# Substitutions in a nanobody against a peptidyl-prolyl isomerase

A loop phenylalanine stood out in the binding site of the target, a eukaryotic peptidyl-prolyl cis-trans isomerase, where it met aromatic side chains from a 123-residue nanobody. All structures and binding outcomes described here were computed, and none was tested experimentally.

Target sequence: MFGPTATASHVLVKDRARAEALKAEIEADVAGGAPLRAKFARVAEQHSTCPSAKKGGELGAFKPGQMVKEFDAVVFSGEIGAVLGPVDTQFGSHLILVTDREEAKK

Starting nanobody: QVQLQESGGGLVQAGGSLRLSCAASGRTFSINTMGWFRQAPGKEREFVTAISRSGRTTNYADSVKGRFTISRDNAKNTAYLQMNSLKPEDTAVYYCAGTEPKNKDDFVGKGYWGQGTQVTVSS

Structure prediction before any mutation:
Amino acid sequence: MFGPTATASHVLVKDRARAEALKAEIEADVAGGAPLRAKFARVAEQHSTCPSAKKGGELGAFKPGQMVKEFDAVVFSGEIGAVLGPVDTQFGSHLILVTDREEAKK
Amino acid sequence: QVQLQESGGGLVQAGGSLRLSCAASGRTFSINTMGWFRQAPGKEREFVTAISRSGRTTNYADSVKGRFTISRDNAKNTAYLQMNSLKPEDTAVYYCAGTEPKNKDDFVGKGYWGQGTQVTVSS
């Protein structure tokens, strides 16, 4: 493993308004004491259009350049443990949760 | 560099079946997840189903679960949508979609779209 890597989950829904509503729901539940990763995963299972919905939106580990530019920028600079986005793509709008980020190792 | 072309749409009575095909051409090795979206008149385009490159992972919209089955034949670079027990609310233009990178199953990379095929379900 020589380059930087990130581990993230996402939720893809049809538009930004839907994504913002889900973000607000997650953040409200977390403020009320819900575990963030569990709530995010449940929202992904219930609402995400991607195959990863069945595993709580998990994308696993990946390197810069494997995703579209908008998604990569959020994943490699965003706050770990926060609901990031919405990020708009041609497929809809994404919420993103970065769970781990590793620096390049020489 | 990837082109997607749908076929198999048409008019069918409620309760009937149709099978859609989506043939990919060009640099098809860069396509990983393939799927179907649909758009009814006056509505936003909505997700129908997706299948991973290996075929092991599928996802379905709740409205089609149990009635529609996605499959793919990687030797032919083609995805299929078997639609059974069709209802008038399934009437839409059906669009094939594909995405990269090849080592991720989700719609998170560069996307490709077909031109669409009309499905009309009469009552």

Numbering runs sequentially along each chain and follows no antibody scheme. Target residues are always labelled as such, and all others belong to the binder.

That phenylalanine, target F91, lay against framework residues F37 and W113 and against F107 of CDR3. Nearby, D106 hydrogen-bonded to target H10 and S52, while V108 met target M67 and F71. CDR2 ran along target C50, P51 and K54.

## R56G and G111P

With R56G and G111P, the nanobody was predicted to bind better. In CDR3, G111 had only grazed target Q90 and F91, whereas proline rested against both, plausibly adding nonpolar contact while stiffening the loop. Position 56 in CDR2 had no steady contact before or after. Elsewhere, T33, T57 and N59 gained contacts, and R45 lost its hydrogen bond to the backbone of target Q90. This mutant could not separate the substitutions, and both were carried forward.

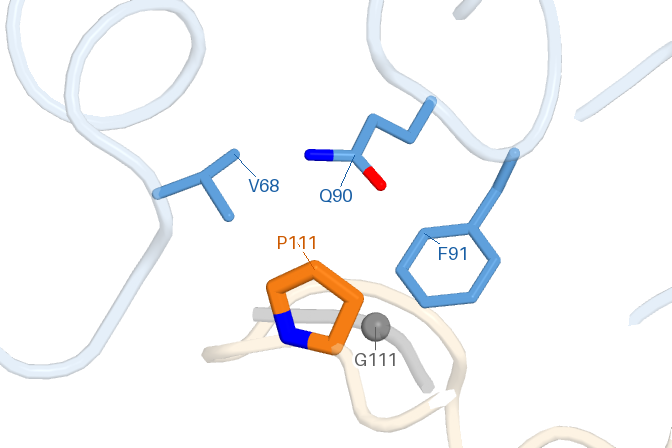
G111P beside target V68, Q90 and F91, with the old side chain gray, the new one orange and target residues blue. Dashes in these pictures mark polar contacts in a single prediction; a bond that most other predictions lack is treated as absent in the text.

## N103H and D106K

With N103H and D106K present in CDR3, the predicted hold on the target loosened greatly. N103 had only brushed target Q66, but D106 had hydrogen-bonded to target H10 and S52. The mutant could not be placed reliably. A long, positive lysine probably suited those partners poorly, although N103H may have contributed. Neither was kept.

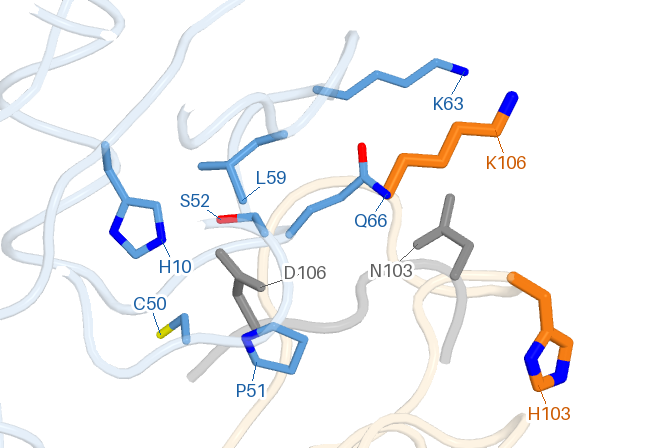
D106K and N103H laid onto the earlier design's pose, with target H10, C50, P51, S52, L59, K63 and Q66.

## P101S

Modelled binding after P101S was stronger. This CDR3 proline had leaned against target Q66, which serine scarcely reached, so the contacts did not explain the gain. Releasing proline's backbone constraint may have helped the loop settle. S101 joined the best design so far.

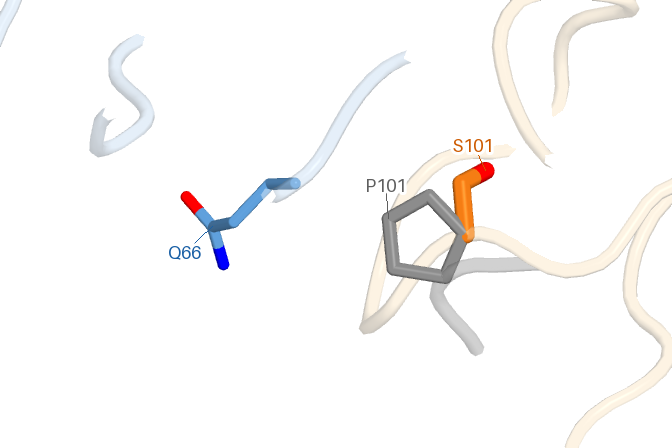
P101S beside target Q66.

## K104N

Under K104N, the computed interaction was essentially unaffected. The CDR3 lysine had hydrogen-bonded to the backbone of target L59 and A61 and lain along target F62 and M67. Asparagine touched only target L59, while N59 shifted a hydrogen bond from the backbone of target S48 to that of target T49. The lysine's contacts seemed replaceable, but without a gain, K104 stayed.

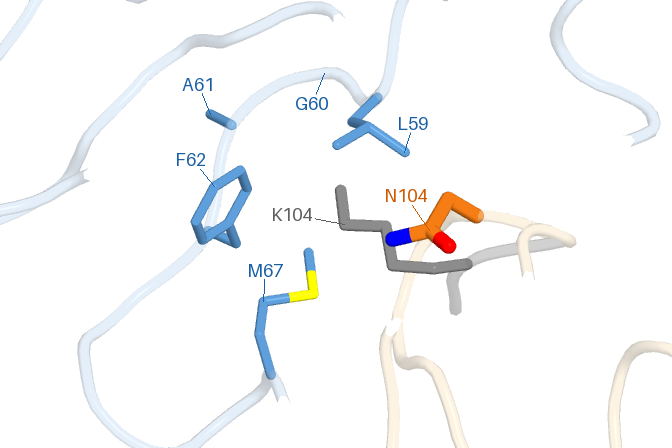
K104N with target L59, G60, A61, F62 and M67.

## A50P and G109S

Predicted binding strength with A50P and G109S was far lower than for the best design so far. A50 in CDR2 had lightly touched target T49 and P51, and G109 in CDR3 had skimmed target M67, V68 and F91. No dependable binding geometry emerged. Introducing proline or replacing glycine could each have distorted the backbone, and both substitutions were dropped.

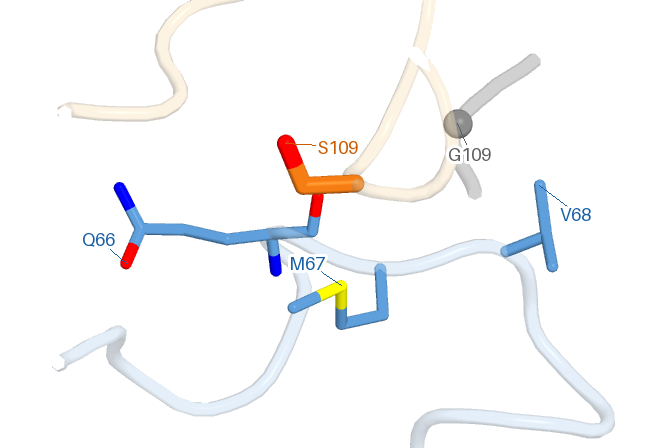
G109S near target Q66, M67 and V68.

## T33R and D105Y

For the mutant with T33R and D105Y, predicted affinity fell sharply. T33 in CDR1 had rested on target P51, which D105 in CDR3 just reached. The mutant's position on the target was uncertain. Larger side chains may have crowded this proline, though neither could be blamed alone. The pair was discarded.

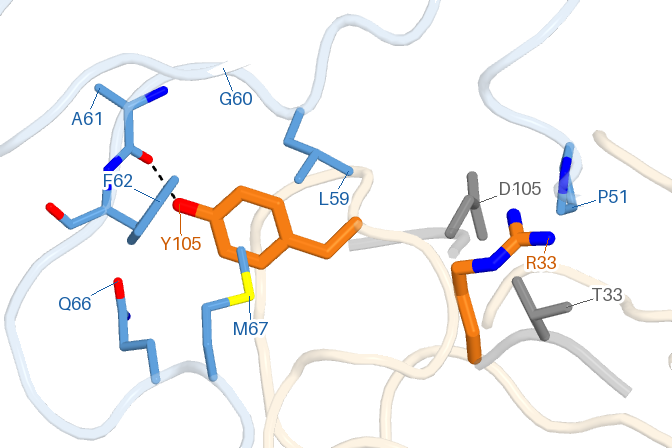
D105Y and T33R with target P51, L59, F62, Q66 and M67.

## A97S and V108Y

Once A97S and V108Y were made in CDR3, the nanobody was expected to bind far worse. Position 97 remained at the fringe of target F91. Y108 preserved the backbone hydrogen bond with target V68 but exchanged contact with target H10 for target F62, and K104 lost touch with target M67. The ring was possibly too large for a space that suited valine, although its effect was not isolated. Neither was retained.

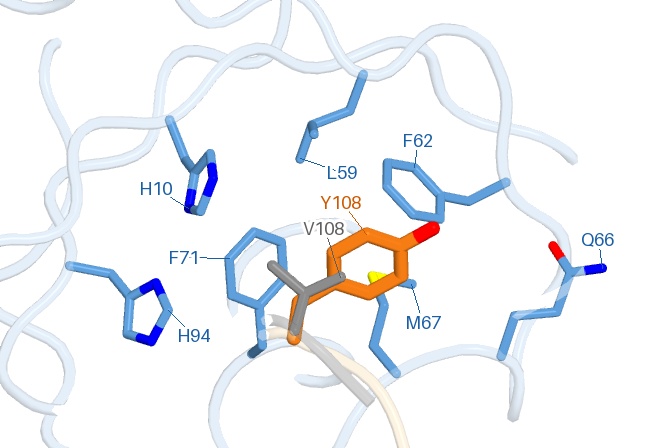
V108Y among target H10, L59, F62, M67 and F71.

## I51V and D105W

With I51V and D105W in place, the modelled hold weakened greatly. Position 51 in CDR2 stayed marginal to target P51, while W105 reached target S52. Neighbouring contacts shifted: A50 and N59 gained some, but the binder's S52 left target P51 and T57 left target K54. Tryptophan's bulk may have unsettled CDR2, as might the shorter valine. Both were set aside.

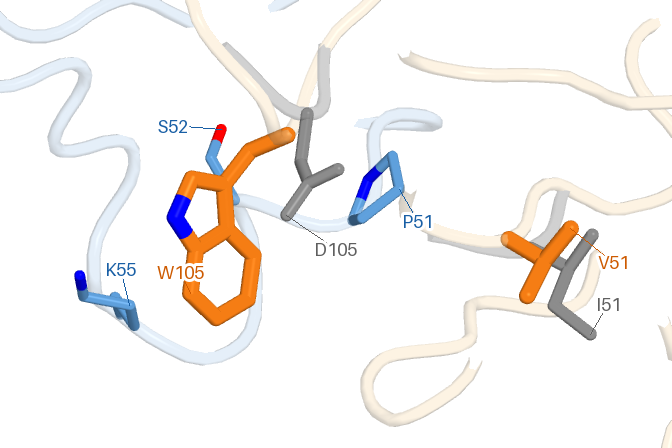
D105W and I51V with target P51, S52 and K55.

## P111L

Computed binding after P111L was much weaker. Leucine still met target Q90 and F91, but W113 lost its hydrogen bond to target Q90. Nonpolar contact alone apparently could not replace proline's compact, constrained ring, and P111 stayed.

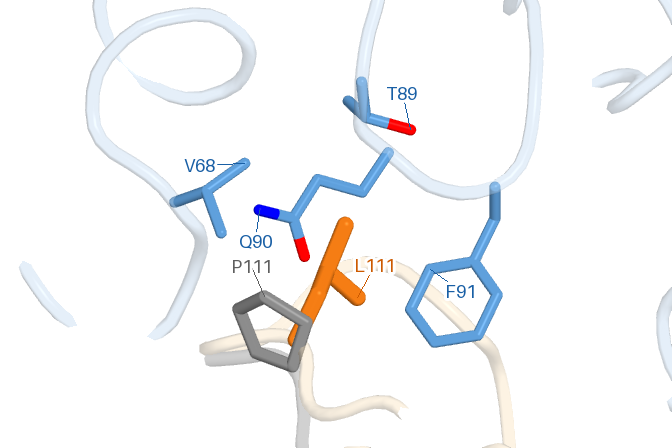
P111L with target V68, T89, Q90 and F91.

## P111G

Under the reversion P111G, interaction was predicted to be disfavoured. Glycine again hardly reached target Q90 and F91, and among other shifts, F37 lost contact with target F91. Because G56 remained, this mutant isolated a benefit from proline, which was kept.

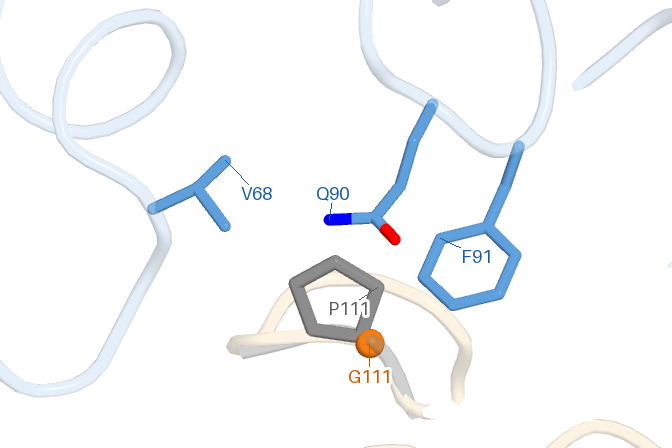
P111G with target V68, Q90 and F91.

## T33V

Modelled binding strength with T33V was higher than for the best design so far. Both side chains sat against target P51, and the only contact change was a lost hydrogen bond from N59 to the backbone of target S48. Valine replaces threonine's hydroxyl with a methyl in a similar shape, which probably suited the nonpolar proline ring. V33 was carried forward.

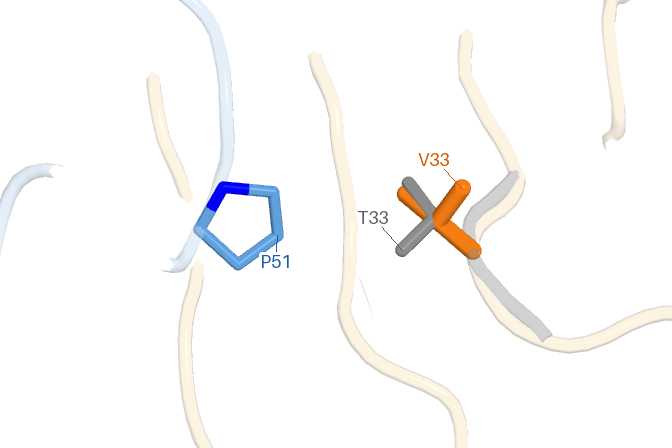
T33V beside target P51.

## D106S and G109R

For the mutant with D106S and G109R, computed affinity dropped steeply. No trustworthy complex was obtained. Serine lacked the carboxylate that had engaged target H10 and S52, while arginine added bulk where glycine had skirted target Q66, M67, V68 and F91. Either could have been responsible, and neither was kept.

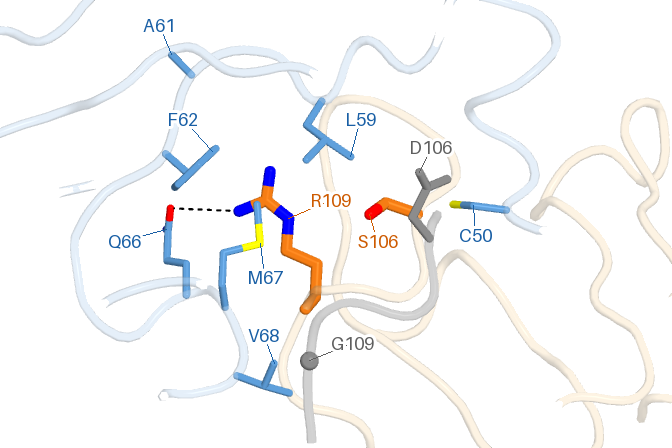
D106S and G109R with target C50, L59, Q66, M67 and V68.

## D106L

With D106L alone, the nanobody was predicted to bind far worse. Aspartate had nestled among target H10, C50, S52 and L59, and the mutant found no reliable placement. Leucine branches similarly, but its side chain cannot accept hydrogen bonds, suggesting that this pocket needed the carboxylate's chemistry. D106 stayed.

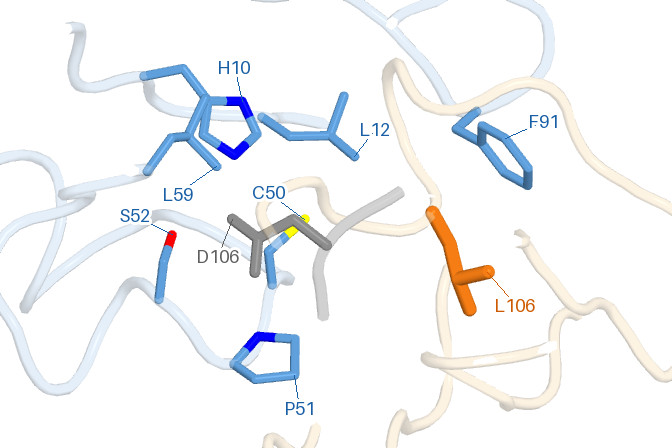
D106L laid onto the earlier design's pose, with target H10, L12, C50, P51, S52, L59 and F91.

## N32Y and K104T

With N32Y and K104T present, the expected hold loosened greatly. Position 32 in CDR1 made no lasting contact either way. T104 touched only target L59, giving up lysine's hydrogen bonds and its contacts with target F62 and M67. K104N had tolerated similar losses, so these did not explain the result. Threonine's branching or an indirect effect of Y32 may have mattered. Both were dropped.

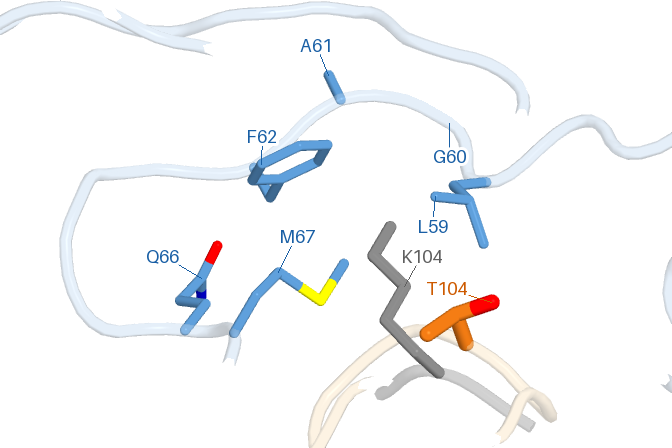
K104T with target L59, G60, A61, F62, Q66 and M67.

## F107I

Predicted binding after F107I was much weaker. Isoleucine reached the same partners, target L12, C50 and F91, but among other rearrangements, K104 lost contact with target M67 and its hydrogen bond to the backbone of target L59. A flat aromatic ring probably filled this hydrophobic space better than a branched chain. F107 was retained.

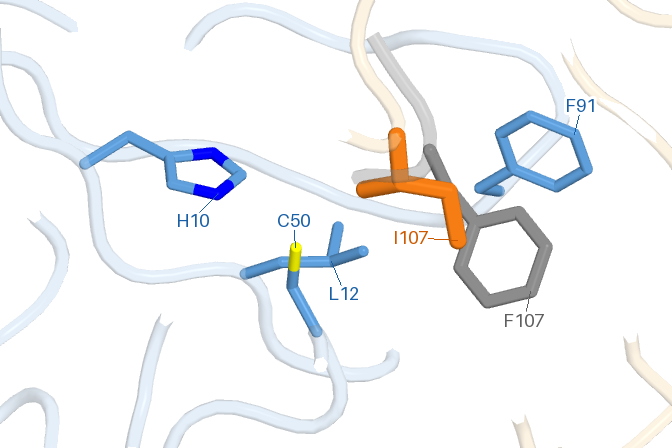
F107I among target H10, L12, C50 and F91.

## T58N

Under T58N, the modelled interaction was disfavoured. The backbone of T58 in CDR2 had hydrogen-bonded to target K54, which asparagine scarcely touched. Threonine may have held the backbone in position for that bond. A new hydrogen bond from N59, and E44 moving away from the like-charged target D15, apparently did not compensate. T58 stayed.

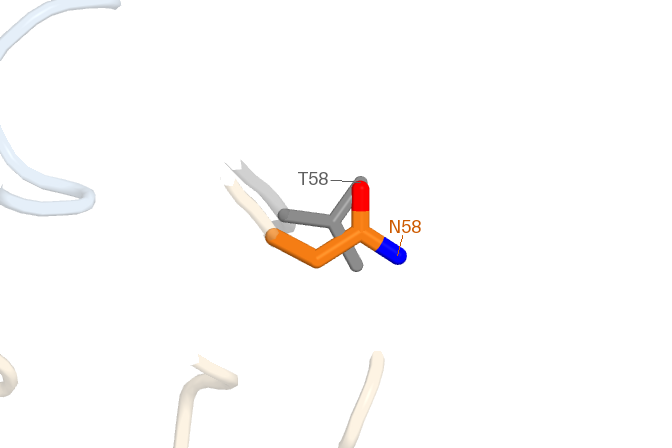
T58N, with no target residue close enough to be drawn.

## P111Y

Computed binding strength with P111Y was far below that of the best design so far. Tyrosine kept proline's partners, reached target V68 and hydrogen-bonded to target Q90, while contacts shifted around target P51. The added contacts did not account for the decline, which may have reflected extra bulk or lost rigidity. P111 was kept.

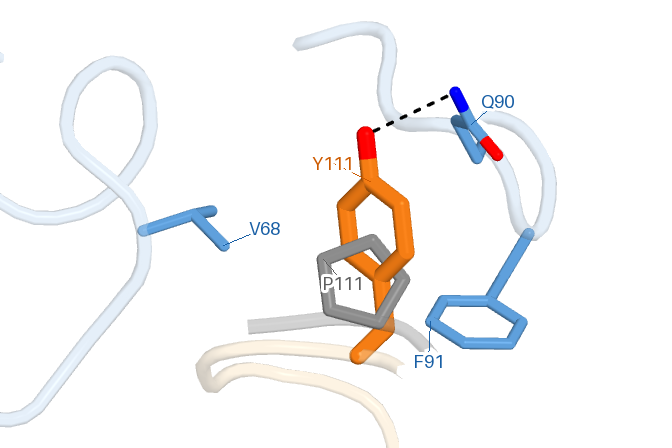
P111Y with target V68, Q90 and F91.

## P111L in the V33 background

For P111L, now alongside V33, predicted affinity again fell sharply. Leucine still lay against target Q90 and F91, but V33 and the binder's S52 both lost target P51. The lost contacts differed between the two leucine mutants, pointing to proline's shape or rigidity as the likelier common factor. Leucine was rejected.

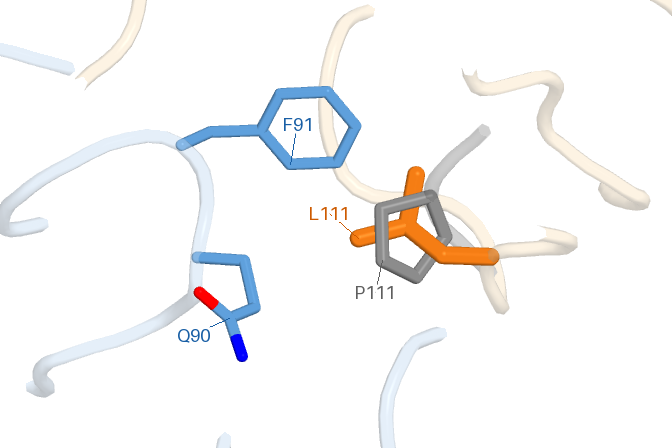
P111L beside target Q90 and F91.

## G98Q

With G98Q, the nanobody was expected to bind worse. This CDR3 position only brushed target F91 before and after. A50 and N59 gained contacts, but F107 lost target L12, so the added side chain may have nudged the loop out of position. G98 stayed.

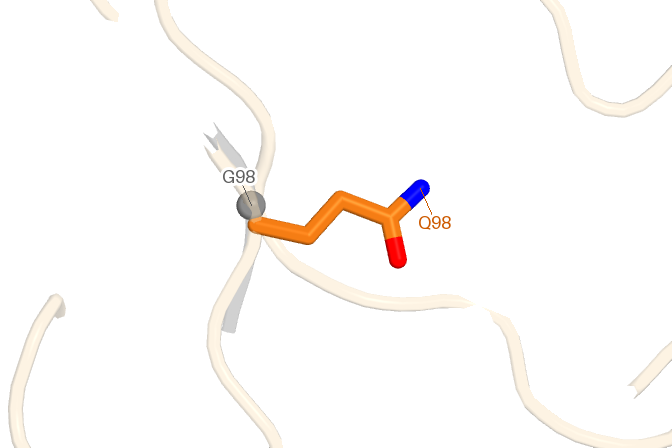
G98Q, with no target residue near enough to be shown.

## The resulting design and the target's preferences

The best design overall carried T33V, R56G, P101S and G111P. It was predicted to bind far better than the starting nanobody, with a confidently modelled interface.

Final sequence: QVQLQESGGGLVQAGGSLRLSCAASGRTFSINVMGWFRQAPGKEREFVTAISRSGGTTNYADSVKGRFTISRDNAKNTAYLQMNSLKPEDTAVYYCAGTESKNKDDFVGKPYWGQGTQVTVSS

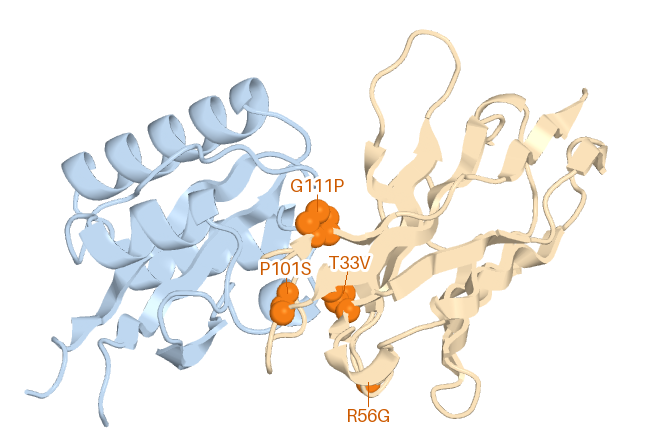
The whole final complex, with the target pale blue, the binder pale orange and side chains that differ from the start as orange spheres.

The predictions favoured a CDR3 core with aspartate at 106 for target H10 and S52, and an aromatic ring at 107 for target L12, C50 and F91. A compact hydrophobic residue at 108 appeared to suit target M67 and F71, though that evidence came from a double mutant. Against target Q90 and F91, proline at 111 outperformed glycine, leucine and tyrosine, with framework F37 and W113 completing the patch.

Elsewhere, the predictions preferred nonpolar valine at 33 against target P51, threonine at 58 with its backbone bond to target K54, and serine over proline at 101. Position 104 accepted lysine or asparagine. They argued against removing the carboxylate at 106 or the ring at 107, enlarging 98 or 111 and, less certainly, adding bulk at 105, 108 or 109. Chemical fit and loop shape seemed to matter more to this target than additional contacts.